The binder, a nanobody, covers a mixed surface on a glutaredoxin family protein from a Gammaproteobacteria bacterium. Aromatic side chains and a small proline and leucine patch lie among lysines and aspartates, spread across helices and loops. All structures and changes in binding described here are predictions, not measurements.

Target sequence: MASFWFSSLNKLILLTGKDCPLCDKAKSLFAEIDIGQLKLEELDIYSKRLYLDKYWDKIPVVLLQEKELCWPFESKDILEILDRNIKEI

Starting nanobody: QVKLEESGGGLVQAGGSLRLSCAASERTFSAYVAAWFRQAPGAEREFVAVIERSSGSTYYADSVKGRFTISRDNAKVTVYLQMNNLKREDTAVYFCAVRVYYASSSYDYSDSYWGQGTQVTVSS

The predicted pose of the binder on its target:
């Protein structure tokens, strides 16, 4: 695993919004898996304009570097994006 | 399924005000979030304002903060955009949009619905 010095490369972002029922389900999926040394950051899209126009109608969305995973997804889809990212280092 | 009808657009002088309304054509309307977007000629559609159903929380694009107010009427299931101190840069077609949550036996999902838009033109 990369060290904490590359936190942006090792940051797993979950784009969310308040009052988002699907986002609650996505958070539950992350509770079921081990993401290793990655840090999950939940990001409210209404606080970040860059993501809002693109993703307002797609949340929850998982971002890792340049990869994105849009709902619907399961724990296995999250693990696949994590595994592919490790192999690409 | 859900049809949205915007109204309240028109021509207004700079510094003036308009109030946009967005009403669902269906009697039962259960969107968990509603928003206004706008699109000026030759530009991409941009976010304006959003209101969340349960929390009542609101968020605004920086370009409209302090001038625009999004609100909803719980009894009529209508969403409003009060636009004050209008500027020429506010000239655009304004769209109402909502997201509706659906439970499913396999997995839950959401769909988005958009109105046809209402023109707002701000003259100097």
């Amino acid at each position: 695993m990369a060290s904490f010095w590359f936190s942006s490369l090792n940051k797993l972002i979950l784009l969310t919004g308040k009052d988002c029922p699907l986002c609650d389900k996505a958070k539950s999926l992350f509770a079921e898996i081990d993401i290793g040394q990655l840090k999950l950051e939940e990001l409210d899209i209404y606080s970040k304009r860059l993501y809002l126009d693109k993703y307002w109608d797609k949340i929850p969305v998982v971002l890792l570097q340049e990869k994105e995973l849009c709902w619907p997804f399961e724990s296995k889809d999250i693990l696949e994006i994590l595994d592919r990212n490790i192999k690409e280092i | 399924q859900v049809k949205l009808e915007e109204s309240g657009g028109g021509l207004v002088q700079a510094g003036g005000s308009l109030r946009l309304s967005c009403a669902a054509s269906e009697r039962t309307f259960s969107a968990y979030v509603a928003a206004w977007f706008r699109q000026a000629p030759g530009a991409e559609r941009e976010f304006v304002a959003v209101i969340e159903r349960s929390s009542g929380s609101t968020y605004y694009a920086d370009s409209v903060k302090g001038r625009f107010t999004i609100s909803r009427d719980n009894a009529k299931v209508t969403v409003y955009l009060q636009m004050n101190n209008l500027k020429r840069e506010d000239t655009a077609v304004y769209f109402c949009a909502v997201r509706v949550y659906y439970a499913s036996s396999s997995y839950d999902y959401s769909d988005s619905y958009w109105g046809q838009g209402t023109q707002v033109t701000v003259s100097s």

Residues are numbered sequentially along each chain, not by an antibody scheme. The binder's CDR2 loop begins beside the target's Lys18, Asp19 and Tyr46, and its CDR3 loop crosses Pro21, Leu22 and Lys25. Framework and loop residues gather around target Trp56. Each candidate is compared with the template, the best design so far, and every change names a binder residue.

## Candidate 1: CDR2 and CDR3

The changes are Tyr59→Asp/Val98→Tyr/Arg99→Leu/Tyr101→Glu. Tyr59 rests against target Tyr46, Val98 grazes Trp56, and Tyr101 covers Pro21 and Leu22. Arg99 lies along Trp56 and Asp57, hydrogen bonding to the backbone of Trp56 and Ile59.

Predicted affinity is severely compromised, and the template stays. No reliable bound arrangement emerges. Replacing aromatic rings with acids while removing arginine's hydrogen bond donors is plausibly costly, but the effects cannot be separated.

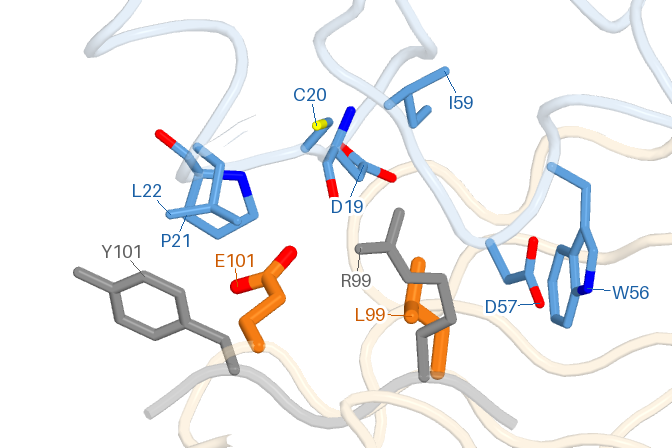
Arg99→Leu/Tyr101→Glu laid onto the earlier pose near target Pro21, Leu22, Trp56 and Ile59, with old side chains gray, new ones orange and target residues blue. Throughout, dashed lines are the polar contacts of just the one model drawn; the text follows the consensus of the predictions, so the two can differ.

## Candidate 2: position 109

Tyr109→Arg replaces a CDR3 ring that only brushes target Leu22 and Trp71.

The variant is expected to be about as able to bind, so it is not adopted. The arginine just reaches Leu22, suggesting a peripheral position that tolerates quite different chemistry.

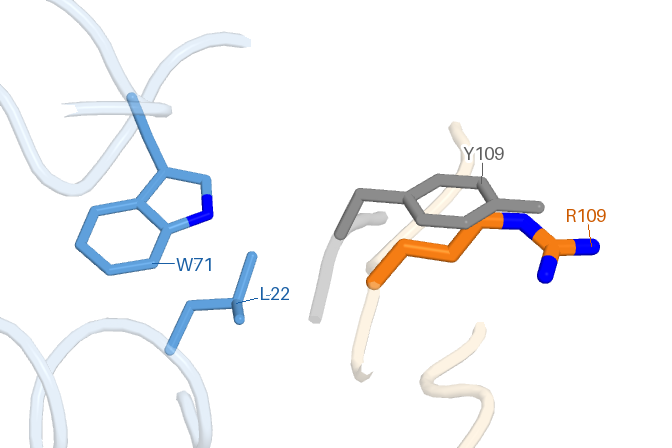
Tyr109→Arg with target Leu22 and Trp71.

## Candidate 3: position 112

Ser112→Lys lengthens a CDR3 side chain that lightly touches target Asp57.

Here predicted binding gets worse, and the template is kept. The lysine forms a salt bridge with Asp57, but binder Ala35 loses contact with Trp56. An exposed charge pair competes with water and may not repay disturbed packing nearby.

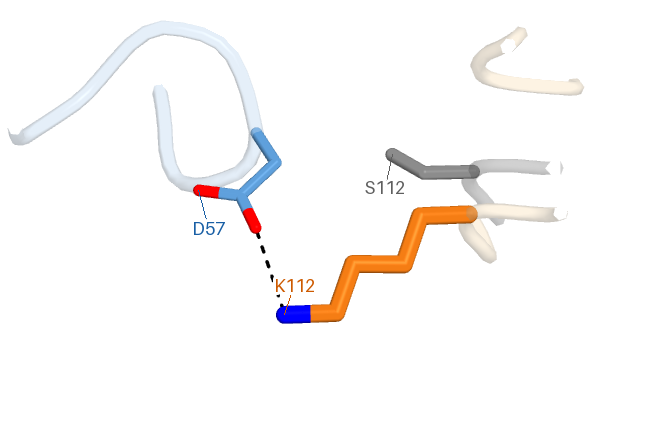
Ser112→Lys with target Asp57.

## Candidate 4: position 35

Ala35→Lys alters a small CDR1 residue sitting against target Trp56.

This binder is computed to bind more weakly than the template and is set aside. Lys35 still meets Trp56, and binder Arg53 gains contacts with Asp19 and Pro21. However, binder Tyr32 leaves Pro21, and Glu52 loses its hydrogen bond to the Lys18 backbone. A long, charged side chain probably fits poorly beside the tryptophan and shifts the binder.

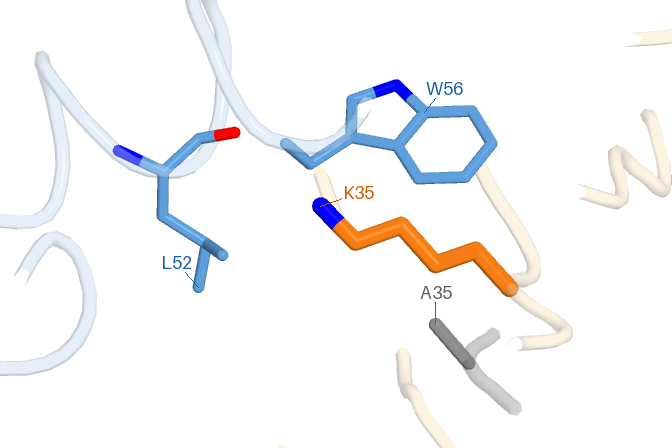
Ala35→Lys with target Leu52 and Trp56.

## Candidate 5: position 101

Tyr101→Ser removes the ring covering target Pro21 and Leu22.

The prediction is poorer binding, so tyrosine stays. Serine scarcely reaches Leu22, and although binder Asp108 moves against that leucine, Tyr107 loses Pro72. This nonpolar patch appears to need a substantial hydrophobic cover.

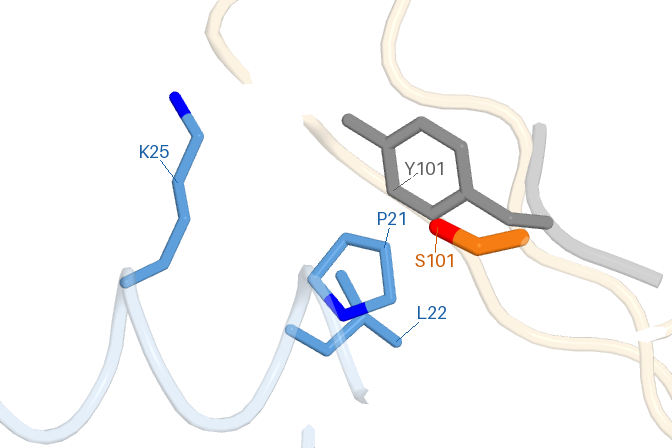
Tyr101→Ser with target Pro21, Leu22 and Lys25.

## Candidate 6: a glutamate and three tyrosines

The changes are Glu52→Gly/Tyr59→Phe/Tyr101→Gly/Tyr107→Phe. Glu52 hydrogen bonds to the target's Lys18 backbone and sits close to the similarly charged Asp19. The tyrosines meet Tyr46, the Pro21 and Leu22 patch, and Pro72, respectively.

The variant is predicted to bind far less tightly and is dropped. It has no dependable pose to inspect. Losing the Tyr101 ring probably contributes, given the serine result, but the other changes may matter too.

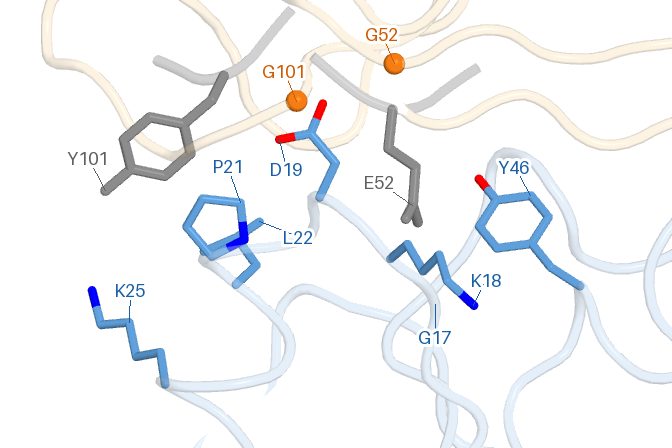
Glu52→Gly/Tyr101→Gly with target Lys18, Asp19, Pro21, Leu22 and Tyr46.

## Candidate 7: position 55

Ser55→Asp changes a CDR2 residue that hydrogen bonds to target Asp19.

Predicted affinity improves, and this becomes the template. Asp55 trades those bonds for a salt bridge with Lys18. Around it, binder Ser54 gains a hydrogen bond to Asp19, Val50 reaches Trp56, and Glu52 shifts its hydrogen bond from Lys18 to Tyr46, while Tyr32 leaves Pro21. The benefit may come from the charge pairing, the resettled loop, or both.

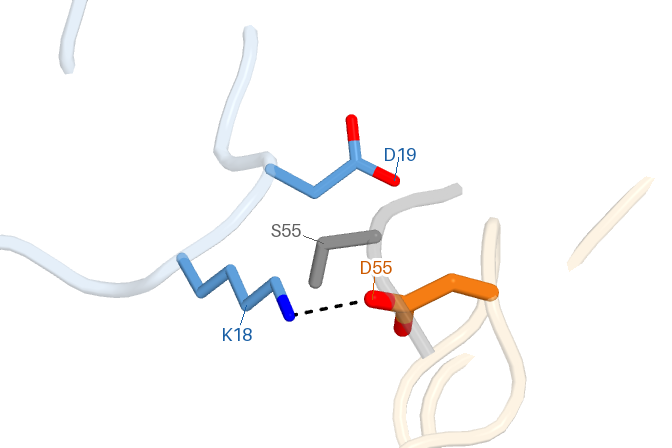
Ser55→Asp with target Lys18 and Asp19.

## Candidate 8: three serines and a tyrosine

The changes are Ser54→Thr/Tyr107→Phe/Ser110→Tyr/Ser112→Phe. In the current template, Ser54 hydrogen bonds to target Asp19, and Tyr107 skims Pro21, Leu22 and Lys25. Ser110 contacts Leu22, and Ser112 contacts Asp57.

The variant is expected to be less able to bind and is not kept. Thr54 preserves the hydrogen bonds, while Phe107 makes no lasting contact. Tyr110 spreads over Cys20, Leu22, Ile59 and Pro60, and Phe112 over Trp56, Asp57 and Lys58. Meanwhile, binder Val33 and Val50 lose Trp56, and Glu52 no longer leans on Tyr46. The added bulk may displace better contacts than it creates.

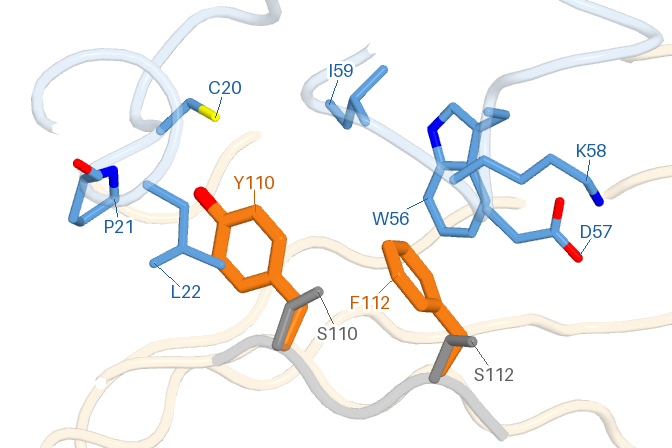
Ser110→Tyr/Ser112→Phe with target Cys20, Leu22, Trp56, Asp57, Lys58 and Ile59.

## Candidate 9: position 33

Val33→Thr swaps a methyl for a hydroxyl on a CDR1 residue lying against target Trp56.

Modelled binding gets better, and Thr33 joins Asp55 in the template. Threonine keeps valine's branched shape but touches Trp56 only lightly, and binder Glu52 loses its packing against Tyr46. These contacts do not explain the gain.

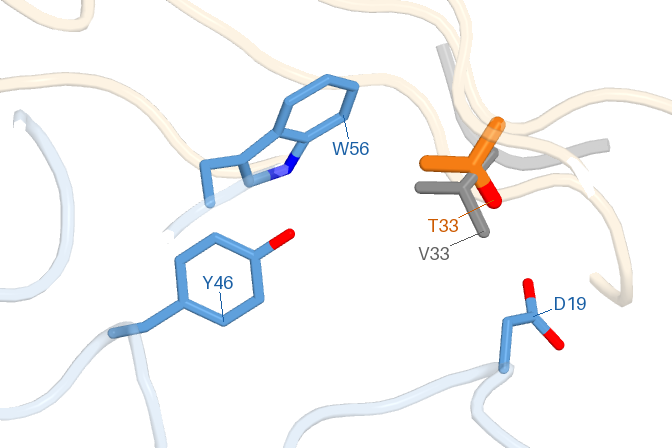
Val33→Thr with target Asp19, Tyr46 and Trp56.

## Candidate 10: a serine and three tyrosines

The changes are Ser54→Lys/Tyr59→Trp/Tyr101→Leu/Tyr109→Leu. Ser54 hydrogen bonds to target Asp19, while Tyr59 contacts Tyr46 and Leu52 and bonds to the Tyr46 backbone. Tyr101 covers Cys20, Pro21 and Leu22, and Tyr109 brushes Leu22 and Trp71.

This binder is computed to bind about as strongly as the template, which stays. Lys54 and Trp59 keep their neighbors but lose the hydrogen bonds, and Leu109 remains marginal. Leu101 meets Cys20, Leu22 and Ile59, while binder Ala103 takes over Pro21. Large hydrophobic substitutes seem tolerable at 59 and 101, although gains and losses could be cancelling.

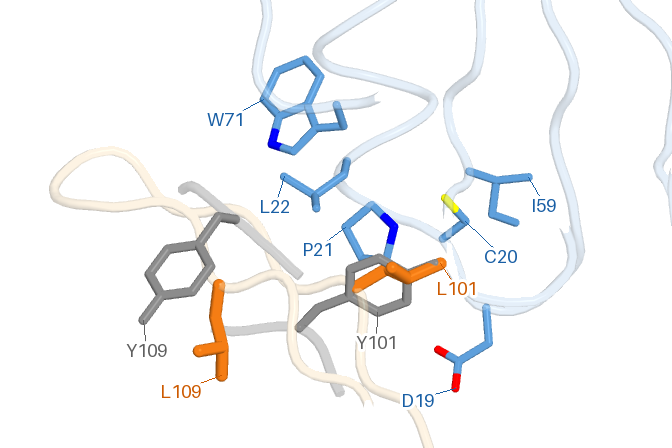
Tyr101→Leu/Tyr109→Leu with target Cys20, Pro21, Leu22, Ile59 and Trp71.

## Candidate 11: all three loops

The changes are Ala35→Asn/Asp55→Trp/Tyr101→Ile/Asp108→Val. Ala35 adjoins target Trp56, Asp55 has no persistent contact in this template, and Tyr101 spans Cys20 to Leu22. Asp108 forms a salt bridge with Lys25 and a backbone hydrogen bond to Trp71.

The prediction is much poorer binding, and none is kept. Asn35 stays against Trp56, Trp55 finds no stable partner, and Ile101 retains only Leu22. Val108 touches Leu22 and keeps the backbone bond but cannot pair with Lys25. Thinner coverage, the missing salt bridge and a polar group beside Trp56 could all contribute.

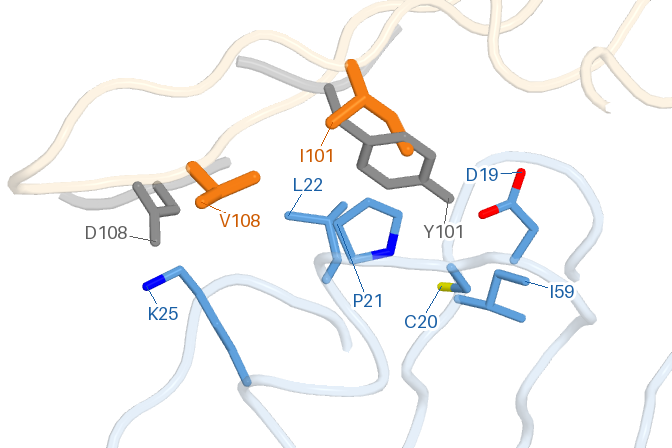
Tyr101→Ile/Asp108→Val with target Cys20, Pro21, Leu22 and Lys25.

## Candidate 12: position 103

Ala103→Val enlarges a CDR3 residue with no consistent target contact.

The variant is predicted to bind about as tightly as the template, so alanine remains. Valine reaches Pro21 and Leu22, a reasonable chemical match, but perhaps adds little where Tyr101 already provides cover.

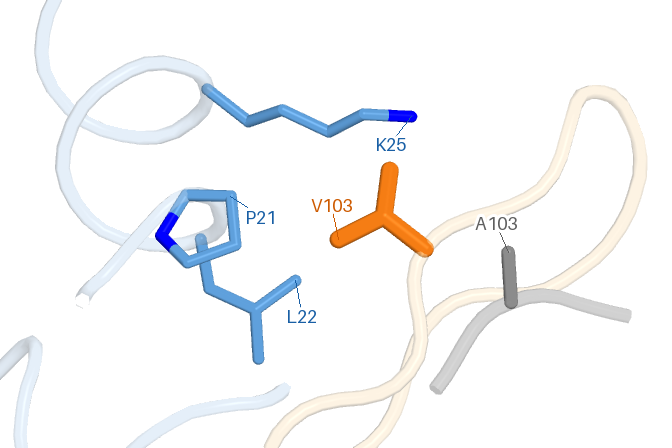
Ala103→Val with target Pro21, Leu22 and Lys25.

## Candidate 13: pairs in CDR2 and CDR3

The changes are Asp55→Gln/Ser57→Tyr/Arg99→Tyr/Tyr101→Asp. Asp55 lacks a regular partner, and Ser57 grazes target Lys18. Arg99 contacts Trp56 and Ile59 and bonds to the Trp56 backbone, while Tyr101 covers Cys20 to Leu22.

Predicted affinity is compromised, and the template holds. Gln55 remains unengaged, Tyr57 leans on Lys18, and Tyr99 meets Trp56 and Asp57 while bonding to the Ile59 backbone. Asp101 retains only Leu22, and binder Asp108 loses its bond to Trp71. An acid on the nonpolar patch is a likely liability, though it is not tested alone.

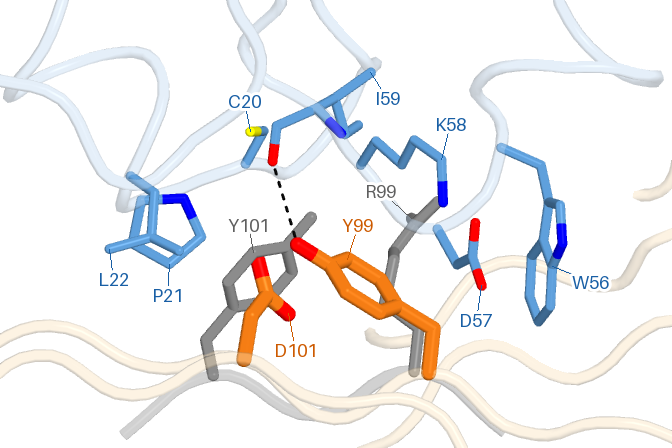
Arg99→Tyr/Tyr101→Asp with target Pro21, Leu22, Trp56, Asp57 and Ile59.

## Candidate 14: two acids and two serines

The changes are Glu52→Tyr/Ser54→Asn/Asp108→Leu/Ser110→Tyr. Glu52 hydrogen bonds to target Tyr46 near Asp19, and Ser54 bonds to Asp19. Asp108 engages Lys25 and Trp71, while Ser110 now just brushes Leu22.

The variant is expected to be less able to bind and is discarded. Tyr52 keeps the Tyr46 bond and contacts Lys18 and Asp19, and Tyr110 bonds to the backbone from Asp57 to Ile59. However, Asn54 hardly reaches Asp19, and Leu108 exchanges its polar interactions for contact with Pro21 and Leu22. Those losses may outweigh the new contacts.

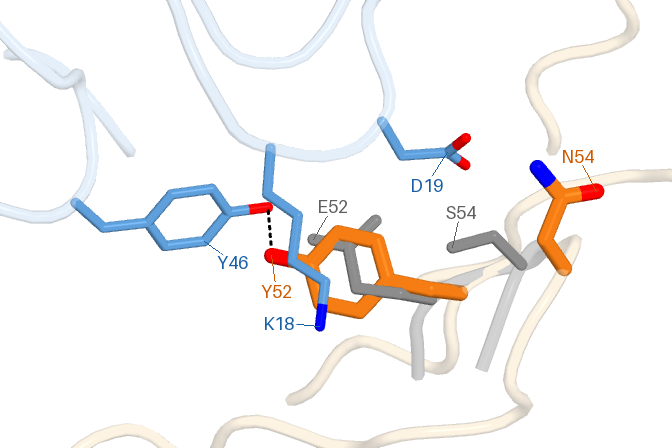
Glu52→Tyr/Ser54→Asn with target Lys18, Asp19 and Tyr46.

## Candidate 15: positions 33, 52, 59 and 99

The changes are Thr33→Asp/Glu52→Asp/Tyr59→Lys/Arg99→Ala. Thr33 grazes target Trp56, Glu52 and Tyr59 hydrogen bond to Tyr46, and Arg99 engages Trp56 and Ile59.

Predicted binding gets far worse, leaving the template in place. No trustworthy complex is obtained. Disrupting the partners of Tyr46 and Trp56 together is a plausible cause, but no single change can be blamed.

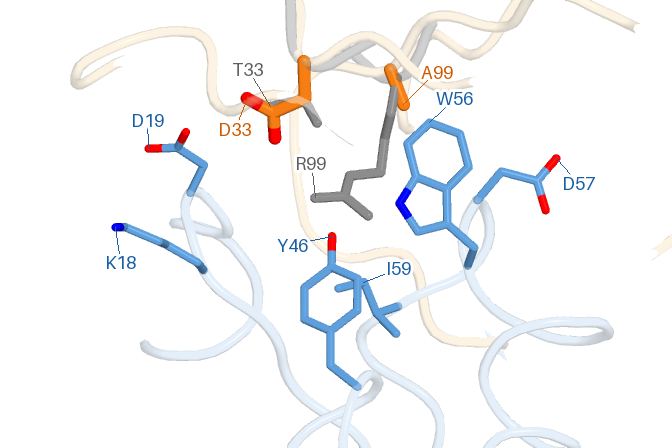
Thr33→Asp/Arg99→Ala laid onto the earlier pose near target Asp19, Tyr46, Trp56 and Ile59.

## Candidate 16: within CDR3

The changes are Ala103→Val/Ser104→Gly/Ser105→Gly/Tyr109→Arg. The alanine and serines make no sustained target contact, and Tyr109 skims Leu22 and Trp71.

This binder is computed to bind more strongly and becomes the template. Val103 settles against Pro21 and Leu22, Arg109 remains peripheral, and neither glycine holds a contact. The valine and arginine each made little difference alone, the latter on the starting design. Glycine may let the loop bend into a better fit, but only the combination is shown to help.

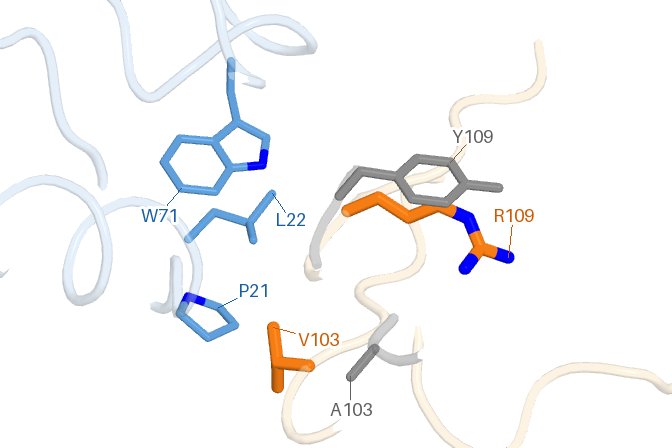
Ala103→Val/Tyr109→Arg with target Pro21, Leu22 and Trp71.

## What the target favors

The best design is candidate 16, carrying Val33→Thr/Ser55→Asp/Ala103→Val/Ser104→Gly/Ser105→Gly/Tyr109→Arg. It is predicted to bind far better than the starting nanobody, with moderate confidence in its interface.

Final nanobody: QVKLEESGGGLVQAGGSLRLSCAASERTFSAYTAAWFRQAPGAEREFVAVIERSDGSTYYADSVKGRFTISRDNAKVTVYLQMNNLKREDTAVYFCAVRVYYVGGSYDRSDSYWGQGTQVTVSS

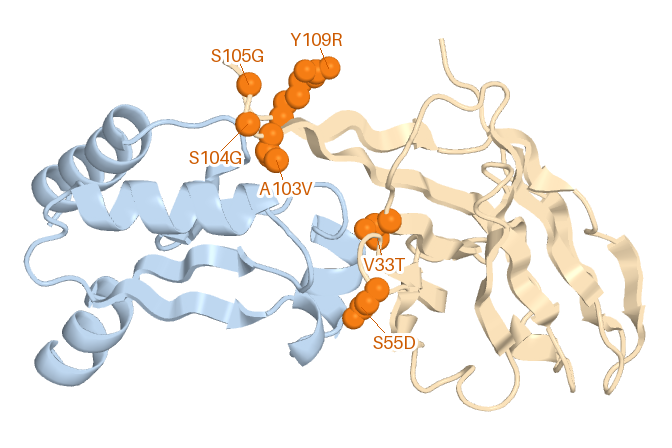
The final complex, with the target pale blue, the binder pale orange and side chains that differ from the start as orange spheres.

The predictions favor preserving the pocket around target Trp56, lined by binder Thr33, Ala35, Phe37, Val50, Ala97 and Arg99. Position 35 appears to suit a small nonpolar residue, while Arg99 supplies a long side chain and hydrogen bonds to the target backbone. Over target Cys20, Pro21 and Leu22, they favor a large hydrophobic residue at binder 101, with Val103 alongside in the best design. Binder 59 seems best kept aromatic against target Tyr46.

At the polar edges, the favored designs keep binder Ser54 bonded to target Asp19 and binder Asp108 paired with target Lys25, though neither is tested alone. Aspartate is preferred to serine at binder 55, even though its salt bridge to Lys18 does not persist in later models.

The predictions argue against lysine at binder 35 or 112, small or acidic residues at 101, and, less directly, stripping positions 59 and 99 together. Extra bulk or a new salt bridge is no assurance of better predicted binding, particularly when it costs packing around target Trp56.